# Fitting a nanobody to an Aliarcobacter butzleri integrase

On this face of the Aliarcobacter butzleri site-specific integrase, greasy helical side chains lie beside lysines, an arginine and a loop with exposed backbone. A binder has to cover the nonpolar surface while finding partners for the polar groups it buries.

Target sequence: MKKKKFTKIRENITEVEYQKLLIYLNGKEDLTTNTKNNLRKTFILLFFTGMRVNEVKQLKIKDINIIFEKEELIIVTHKTRKERKLFFSKEAIKQIKKHFVFDDNSKDEDFIITTKGNPLKTPNSSTFIAKVNSFIQEVLGHRYSSHSFRAE

Starting nanobody: QVQLVETGGGLVQAGGSLRLSCVASGGTSNIFIMGWFRQAPGKERDFVAGILVVFGVTYYQDSVKGRFTISRDNAKNTVYLQMNSLKPEDTAVYYCKAERPSRLGGGGPGEVWGRGTLVTVSS

Predicted structure:
């Protein structure tokens, strides 16, 4: 009997590599709790959605609700002001829901990726992207980096 | 609130075996990852083994591969560490760790640690 694969939009990170990132993150003791939470959320969302790291960083609770309800999300890039429409399978959403607890006290404008747990603040984009890439390289090796998480 | 209780530590001669247990209580059974860590006197706490509960995938630090086995009883919210071919270098306090699913929009940690159980391996 073949193991059923998770639905994946991006092809650069395999299921085994994704699982390795999560297990190694669990074992890291030299990162703050907030940093570990941000990285975990990011890897889960990247694996199931095909979003870019900077797009994940900008997500708010209202965006997650739209994804869960409509199975799609429209993202507007600051650089070009162009819309980017993403589609999500029901299986991908089911898998995302397994990895997240929905907090009834969260507000629509709260960020998913926060600075020191403050829902109104999100980290600097270049700093956060660097943390993501550094952790990926530590776990998977130097050949793994921004080619999996580059914009566009 | 989730609490973790480790049992099964003790004194054993080199080459012997021990089985550690970690029982989770006080919450739903939606724990995402469970793992074992150890801390020898004067050293940093080290990862030993982990299990992705949803997928059943296990991972081991190289020094324990082939000797230690992590497993989980989903019905009992219990994780085990079977330790075989024990060496004096395995002497440490062994801690269980559980991670719950991440909170969306939340700041609080999803991590819970047990108090630890002492394993002493004599030569």
């Amino acid at each position: 009997m073949k193991k059923k694969k998770f639905t994946k939009i991006r092809e650069n990170i395999t299921e085994v590599e994704y699982q390795k990132l999560l297990i190694y993150l669990n074992g890291k003791e030299d990162l703050t709790t907030n940093t570990k939470n941000n990285l975990r959320k990011t890897f889960i969302l990247l694996f199931f959605t095909g979003m870019r790291v900077n797009e994940v960083k900008q997500l708010k609770i209202k965006d997650i609700n739209i994804i869960f309800e409509k199975e799609e999300l429209i993202i507007v890039t600051h650089k070009t002001r162009k819309e980017r429409k993403l589609f999500f399978s029901k299986e991908a959403i089911k898998q995302i829901k397994k990895h997240f607890v929905f907090d009834d006290n969260s507000k629509d404008e709260d960020f998913i990726i926060t600075t020191k747990g403050n829902p109104l603040k999100t980290p600097n984009s270049s700093t956060f992207i660097a943390k993501v890439n550094s952790f990926i390289q530590e776990v998977l090796g130097h050949r793994y980096s921004s080619h999996s998480f580059r914009a566009e | 609130q989730v609490q973790l209780v480790e049992t099964g530590g003790g004194l054993v001669q080199a080459g012997g075996s021990l089985r550690l247990s970690c029982v989770a209580s006080g919450g739903t059974s939606n724990i995402f990852i469970m793992g074992w860590f150890r801390q020898a006197p004067g050293k940093e706490r080290d990862f030993v083994a982990g299990i992705l509960v949803v997928f059943g995938v296990t991972y081991y630090q190289d020094s324990v591969k082939g000797r230690f086995t992590i497993s989980r009883d989903n019905a009992k919210n219990t994780v085990y560490l079977q330790m075989n071919s024990l060496k004096p270098e395995d002497t440490a306090v062994y801690y269980c760790k559980a991670e719950r699913p991440s909170r969306l929009g939340g700041g609080g940690p999803g991590e819970v640690w047990g108090r630890g159980t002492l394993v002493t391996v004599s030569s």

All structures and binding outcomes here were computed, and none was tested by experiment. Numbering is sequential along each chain, without an antibody scheme. Every swap was made in the nanobody, on the best design so far, called the current lead.

## Design 1: F32G

F32G was likely detrimental to binding relative to the starting nanobody. In CDR1, F32 had rested against target L22 and H99. With glycine, no reliable complex emerged, suggesting that the ring helped seat the binder.

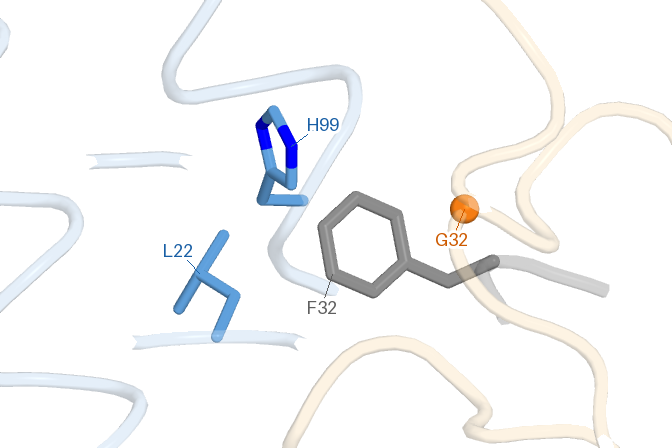
F32G beside target L22 and H99, with the old side chain gray, the new orange and target residues blue. Each close-up shows one of several predicted models, with close polar atoms joined by dashes; the text counts only contacts that most of the models share.

## Design 2: L52I+L104Y

Given L52I+L104Y, the design was expected to bind less well than the starting nanobody. L52 in CDR2 had covered target Q19 and I23, while L104 in CDR3 nestled among target F100, F102 and I112. The variant could not be placed confidently. Tyrosine may have crowded that nonpolar patch, but either swap could have been responsible.

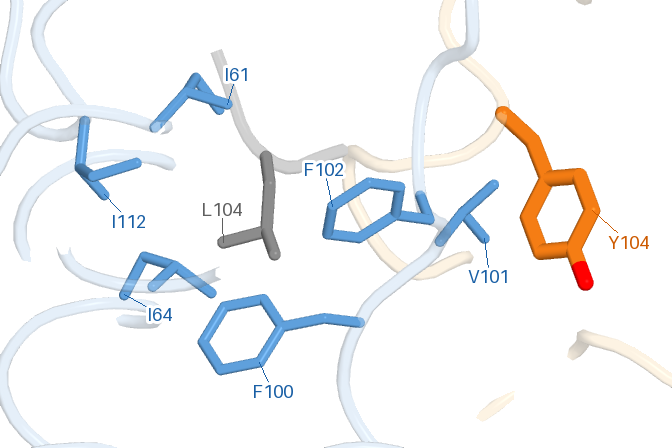
L104Y laid onto the earlier pose, with target I61, I64, F100, V101, F102 and I112.

## Design 3: S102P

The S102P form was predicted to bind better than the starting nanobody and became the current lead. This CDR3 position gave up hydrogen bonds to target R40 and the H99 backbone, kept its backbone bond to V101, and added packing against R40 and I44. Binder L104 also reached target I64. Proline's compact ring probably filled the space while stiffening the loop.

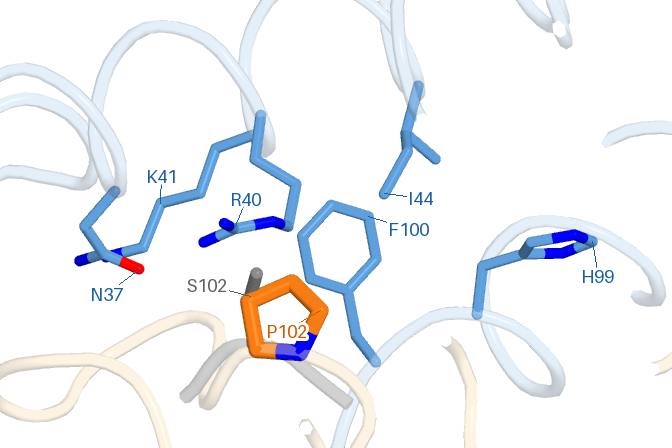
S102P among target R40, K41, I44, H99 and F100.

## Design 4: L52F+G106E

L52F+G106E was likely to weaken binding relative to the current lead. F52 added target L22 to its contacts, and E106 in CDR3 reached target G117 and P119, but binder L104 lost a backbone hydrogen bond to target K41. Broader contact brought no advantage, and neither swap could be blamed individually.

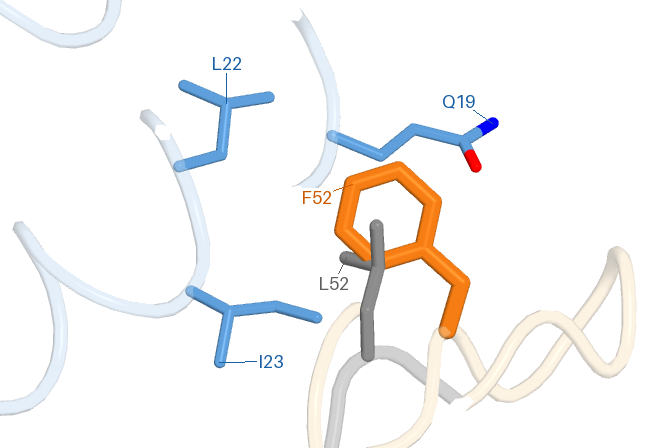
L52F beside target Q19, L22 and I23.

## Design 5: Y59M+P102H

With Y59M+P102H, binding was expected to fall short of the current lead. M59 in CDR2 touched target I23 and Y24, as tyrosine had. H102 hydrogen-bonded to target N37, R40 and the H99 backbone but left K41 and I44. The new polar bonds may not have repaid the loss of proline's fit.

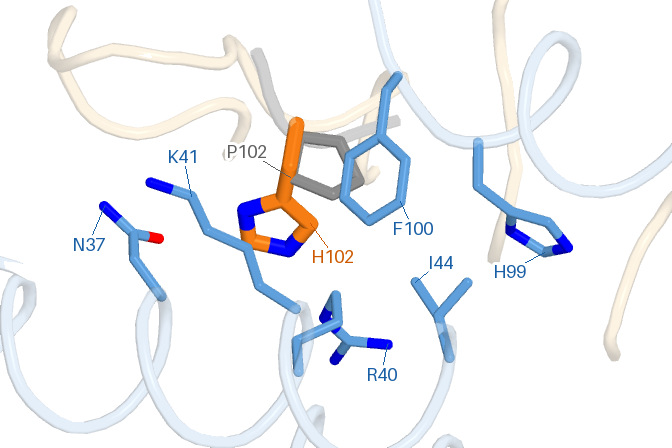
P102H among target N37, R40, K41, I44 and F100.

## Design 6: G50Q+L52A

The G50Q+L52A form was modelled as a poorer binder than the current lead. In CDR2, Q50 gained a hydrogen bond to target N26, while the shorter A52 kept target I23 but lost Q19. Framework F47 also left target G27. Lost packing plausibly outweighed the added bond.

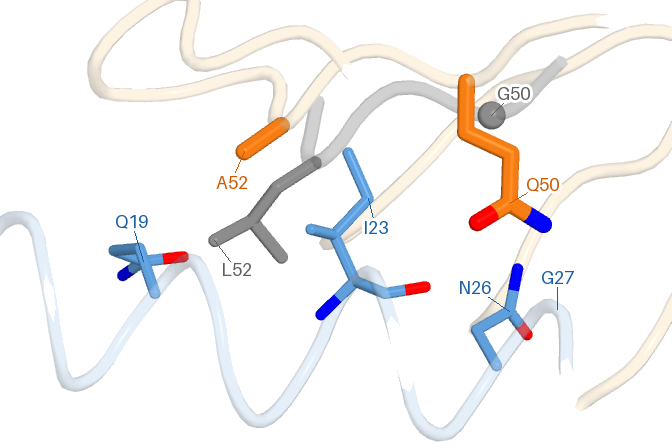
G50Q+L52A near target Q19, I23, N26 and G27.

## Design 7: F55Y+P101M

F55Y+P101M was likely beneficial for binding, and both swaps joined the current lead. In CDR2, F55 had touched target Q19. Tyrosine kept that contact while packing against and hydrogen-bonding to target Y18 and H99. In CDR3, M101 traded target F100 and V101 for H99. A ring bearing a hydroxyl seemed suited to these polar neighbors, although the gain belonged to the pair.

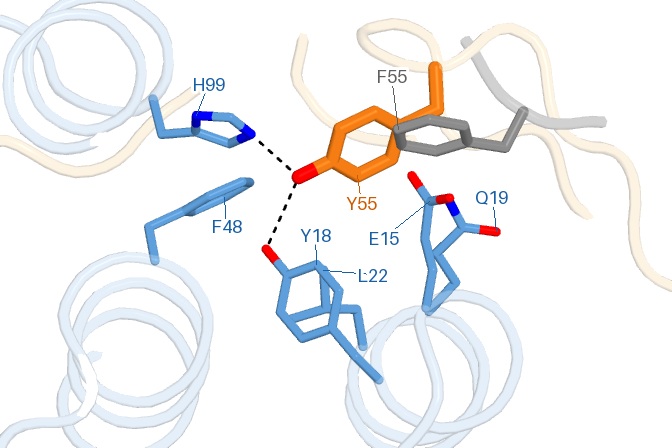
F55Y near target Y18, Q19, L22 and H99.

## Design 8: V54W+E111W

Given V54W+E111W, the design was expected to bind about as well as the current lead, which was retained. W54 in CDR2 extended from target H99 to K98. W111 in CDR3 exchanged a salt bridge with target K36 for packing against T33 and K36, and binder E99 lost its bridge to the same lysine. Added packing may have offset the lost charge pairs.

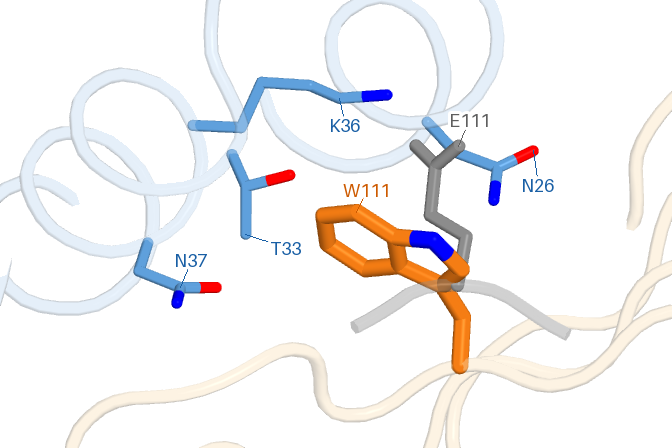
E111W beside target N26, T33, K36 and N37.

## Design 9: V54I+G108D

The V54I+G108D form was predicted to outperform the current lead and replaced it. I54 added target K98 to its H99 contact. In CDR3, glycine had only grazed target N37, whereas D108 lay against it and formed a salt bridge with target K41. Binder L104 gained a backbone bond to target D103, although other CDR3 backbone bonds disappeared. Either the packing or the complementary charge could have helped.

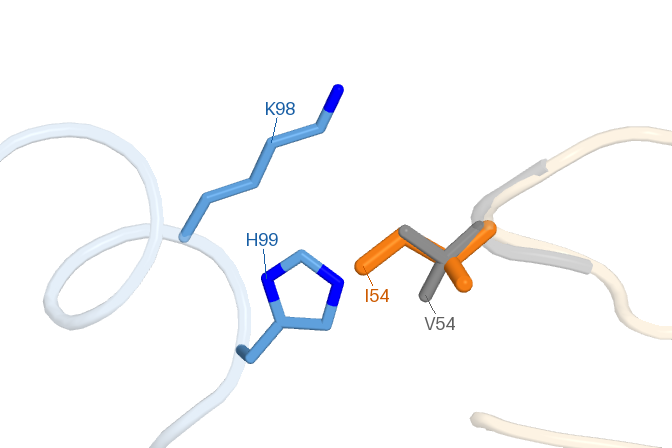
V54I beside target K98 and H99.

## Design 10: E99S

E99S was likely neutral for binding and was not kept. In CDR3, E99 had formed salt bridges with target K36 and R40, whereas serine hydrogen-bonded to target N26. Those bridges perhaps earned little beyond the cost of pulling the charges out of water.

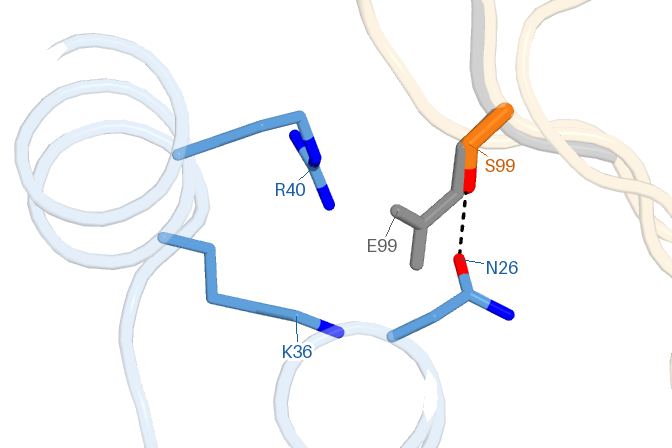
E99S near target N26, K36 and R40.

## Design 11: Y59Q

With Y59Q, binding was expected to roughly equal that of the current lead, which stayed. Glutamine kept the contact with target I23 and added Y24, while framework R45 lost its salt bridge to target E29. An aromatic ring appeared dispensable here.

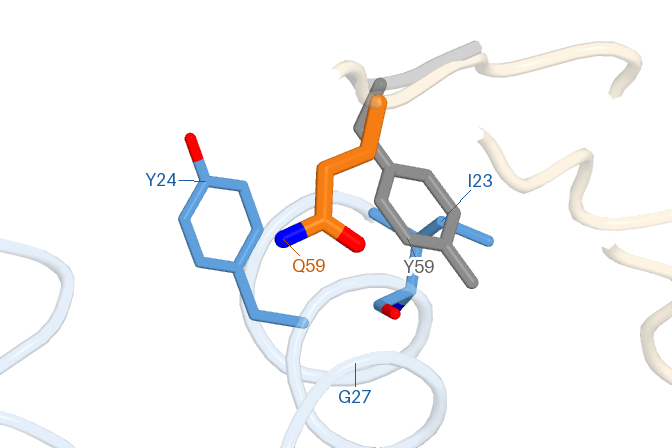
Y59Q near target I23, Y24 and G27, with the old binder laid onto the new pose.

## Design 12: R103Y

The R103Y form was computed to bind less well than the current lead. Tyrosine preserved this CDR3 position's backbone bond to target K41 and contact with V101, but lost the salt bridge to target D103. Binder L104's backbone bond to that aspartate vanished too, suggesting that the charge pair held the loops together.

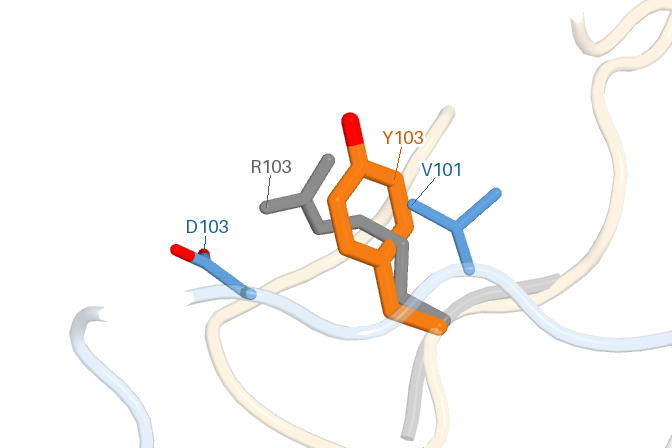
R103Y beside target V101 and D103.

## Design 13: P102Y

P102Y was likely to be severely detrimental to binding relative to the current lead. Proline had fitted against target R40, K41 and F100, whereas tyrosine merely brushed V101 and lost its backbone bond there. Binder D108's salt bridge also broke. The large ring apparently had no room.

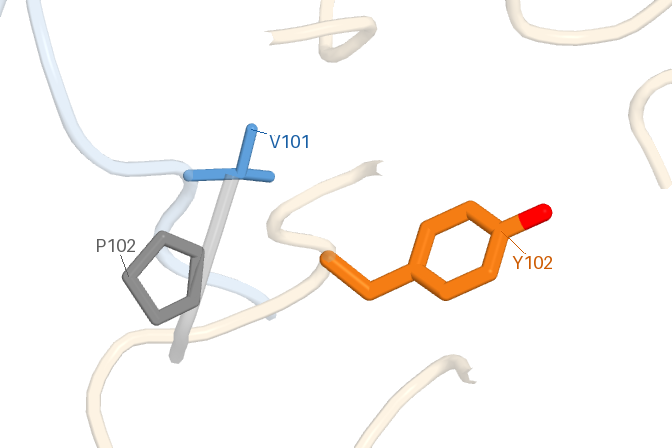
P102Y near target V101, with the old binder laid onto the new pose.

## Design 14: R103P

Given R103P, the design was expected to trail the current lead in binding. The backbone bond to target K41 survived, but packing against target V101 and the salt bridge to D103 did not. Binder L104 again lost its bond to target D103, strengthening the case for arginine's charge and reach.

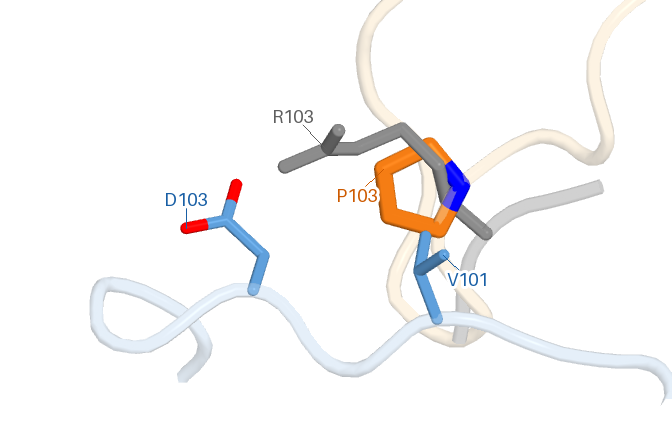
R103P beside target V101 and D103.

## Design 15: L52T+G106K

The L52T+G106K form was predicted to bind worse than the current lead. T52 hydrogen-bonded to target Q19 but, of leucine's packing against Q19, L22 and I23, kept only the last. K106 reached target P119, and binder Y55 lost its hydrogen bond to target Y18. Reduced nonpolar coverage was one possible cause, the loss of a flexible glycine another.

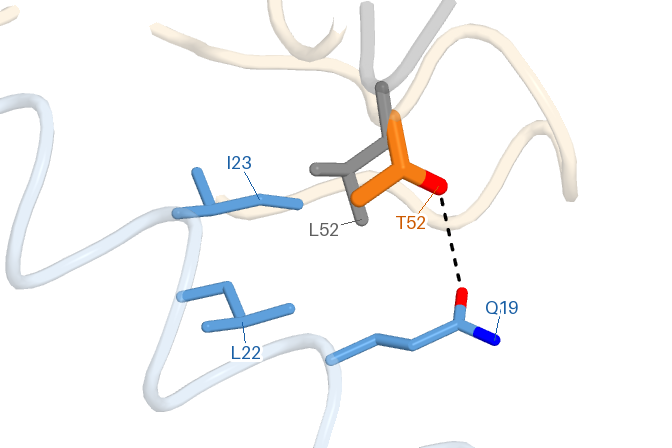
L52T beside target Q19, L22 and I23.

## Design 16: P102I+L104S

P102I+L104S was likely to leave binding far below that of the current lead. I102 lost target F100 and the backbone bond to V101. S104 still touched target F102 but gave up F100, I112 and the backbone bond to D103. Together, the swaps seemed to dismantle CDR3's hydrophobic anchor.

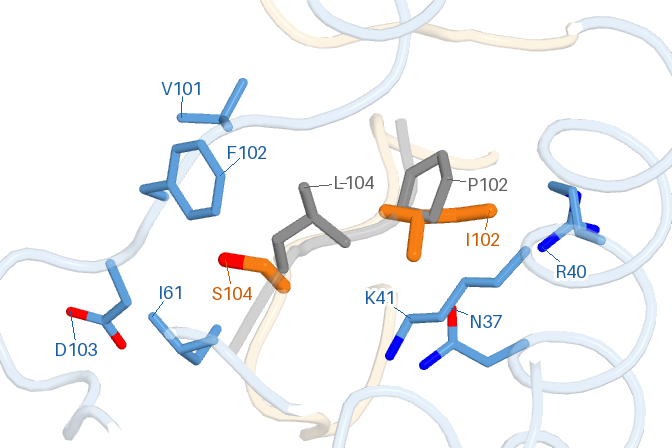
P102I+L104S among target R40, K41, V101, F102 and D103.

## Design 17: P102A+P109Q

With P102A+P109Q, binding was expected to be on a par with the current lead, and neither swap was kept. A102 retained target K41, F100 and the backbone bond to V101. Q109 in CDR3 added a backbone hydrogen bond to target N37, while binder D108 lost its salt bridge. Alanine seemed an adequate small substitute, at least in this pairing.

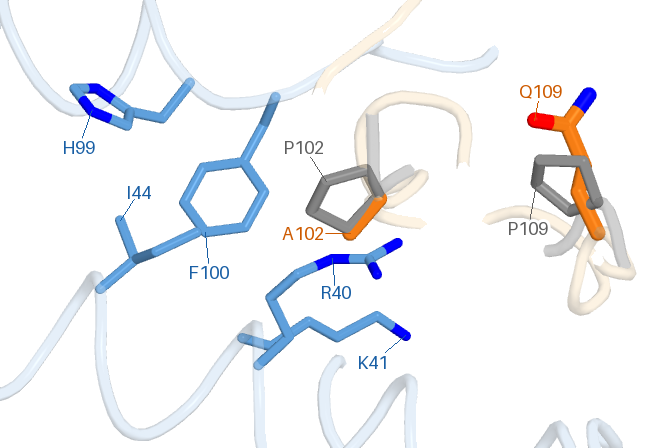
P102A+P109Q with target R40, K41, I44, H99 and F100.

## The resulting nanobody

Design 9 was the best overall. It carried V54I+F55Y+P101M+S102P+G108D and was predicted to bind far better than the starting nanobody, with a confidently modelled interface.

Final sequence: QVQLVETGGGLVQAGGSLRLSCVASGGTSNIFIMGWFRQAPGKERDFVAGILVIYGVTYYQDSVKGRFTISRDNAKNTVYLQMNSLKPEDTAVYYCKAERMPRLGGGDPGEVWGRGTLVTVSS

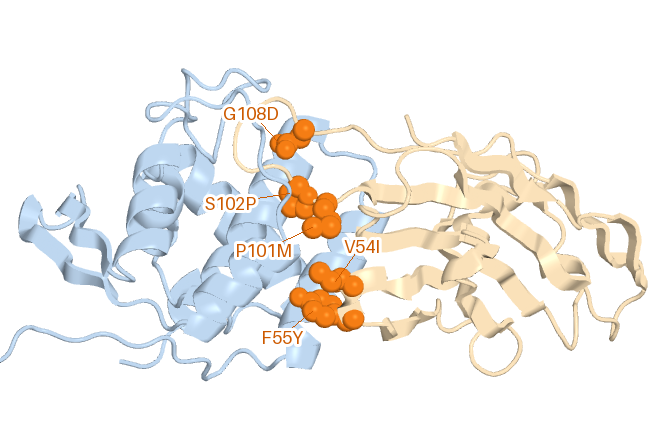
The final complex, with the target pale blue, the binder pale orange and the changed side chains as orange spheres.

## What this target wants

The predictions favored a CDR3 that paired its backbone with target V101 and D103. That loop did best with a compact nonpolar residue at binder position 102, arginine at 103 facing target D103, and leucine at 104 against target F100, F102 and I112.

Along the target helices, they favored keeping binder F32 and probably L52, although L52 was never changed alone. Gains came from Y55 together with M101, and from I54 together with an acidic D108 near target K41. Binder positions 59 and 99 tolerated smaller polar residues.

The predictions argued against bulk at binder position 102, removing the side chain at 32 and losing the charge at 103. Paired swaps also cautioned against polar residues at 104 and charged ones at 106. Extra contacts alone did not reliably improve predicted binding.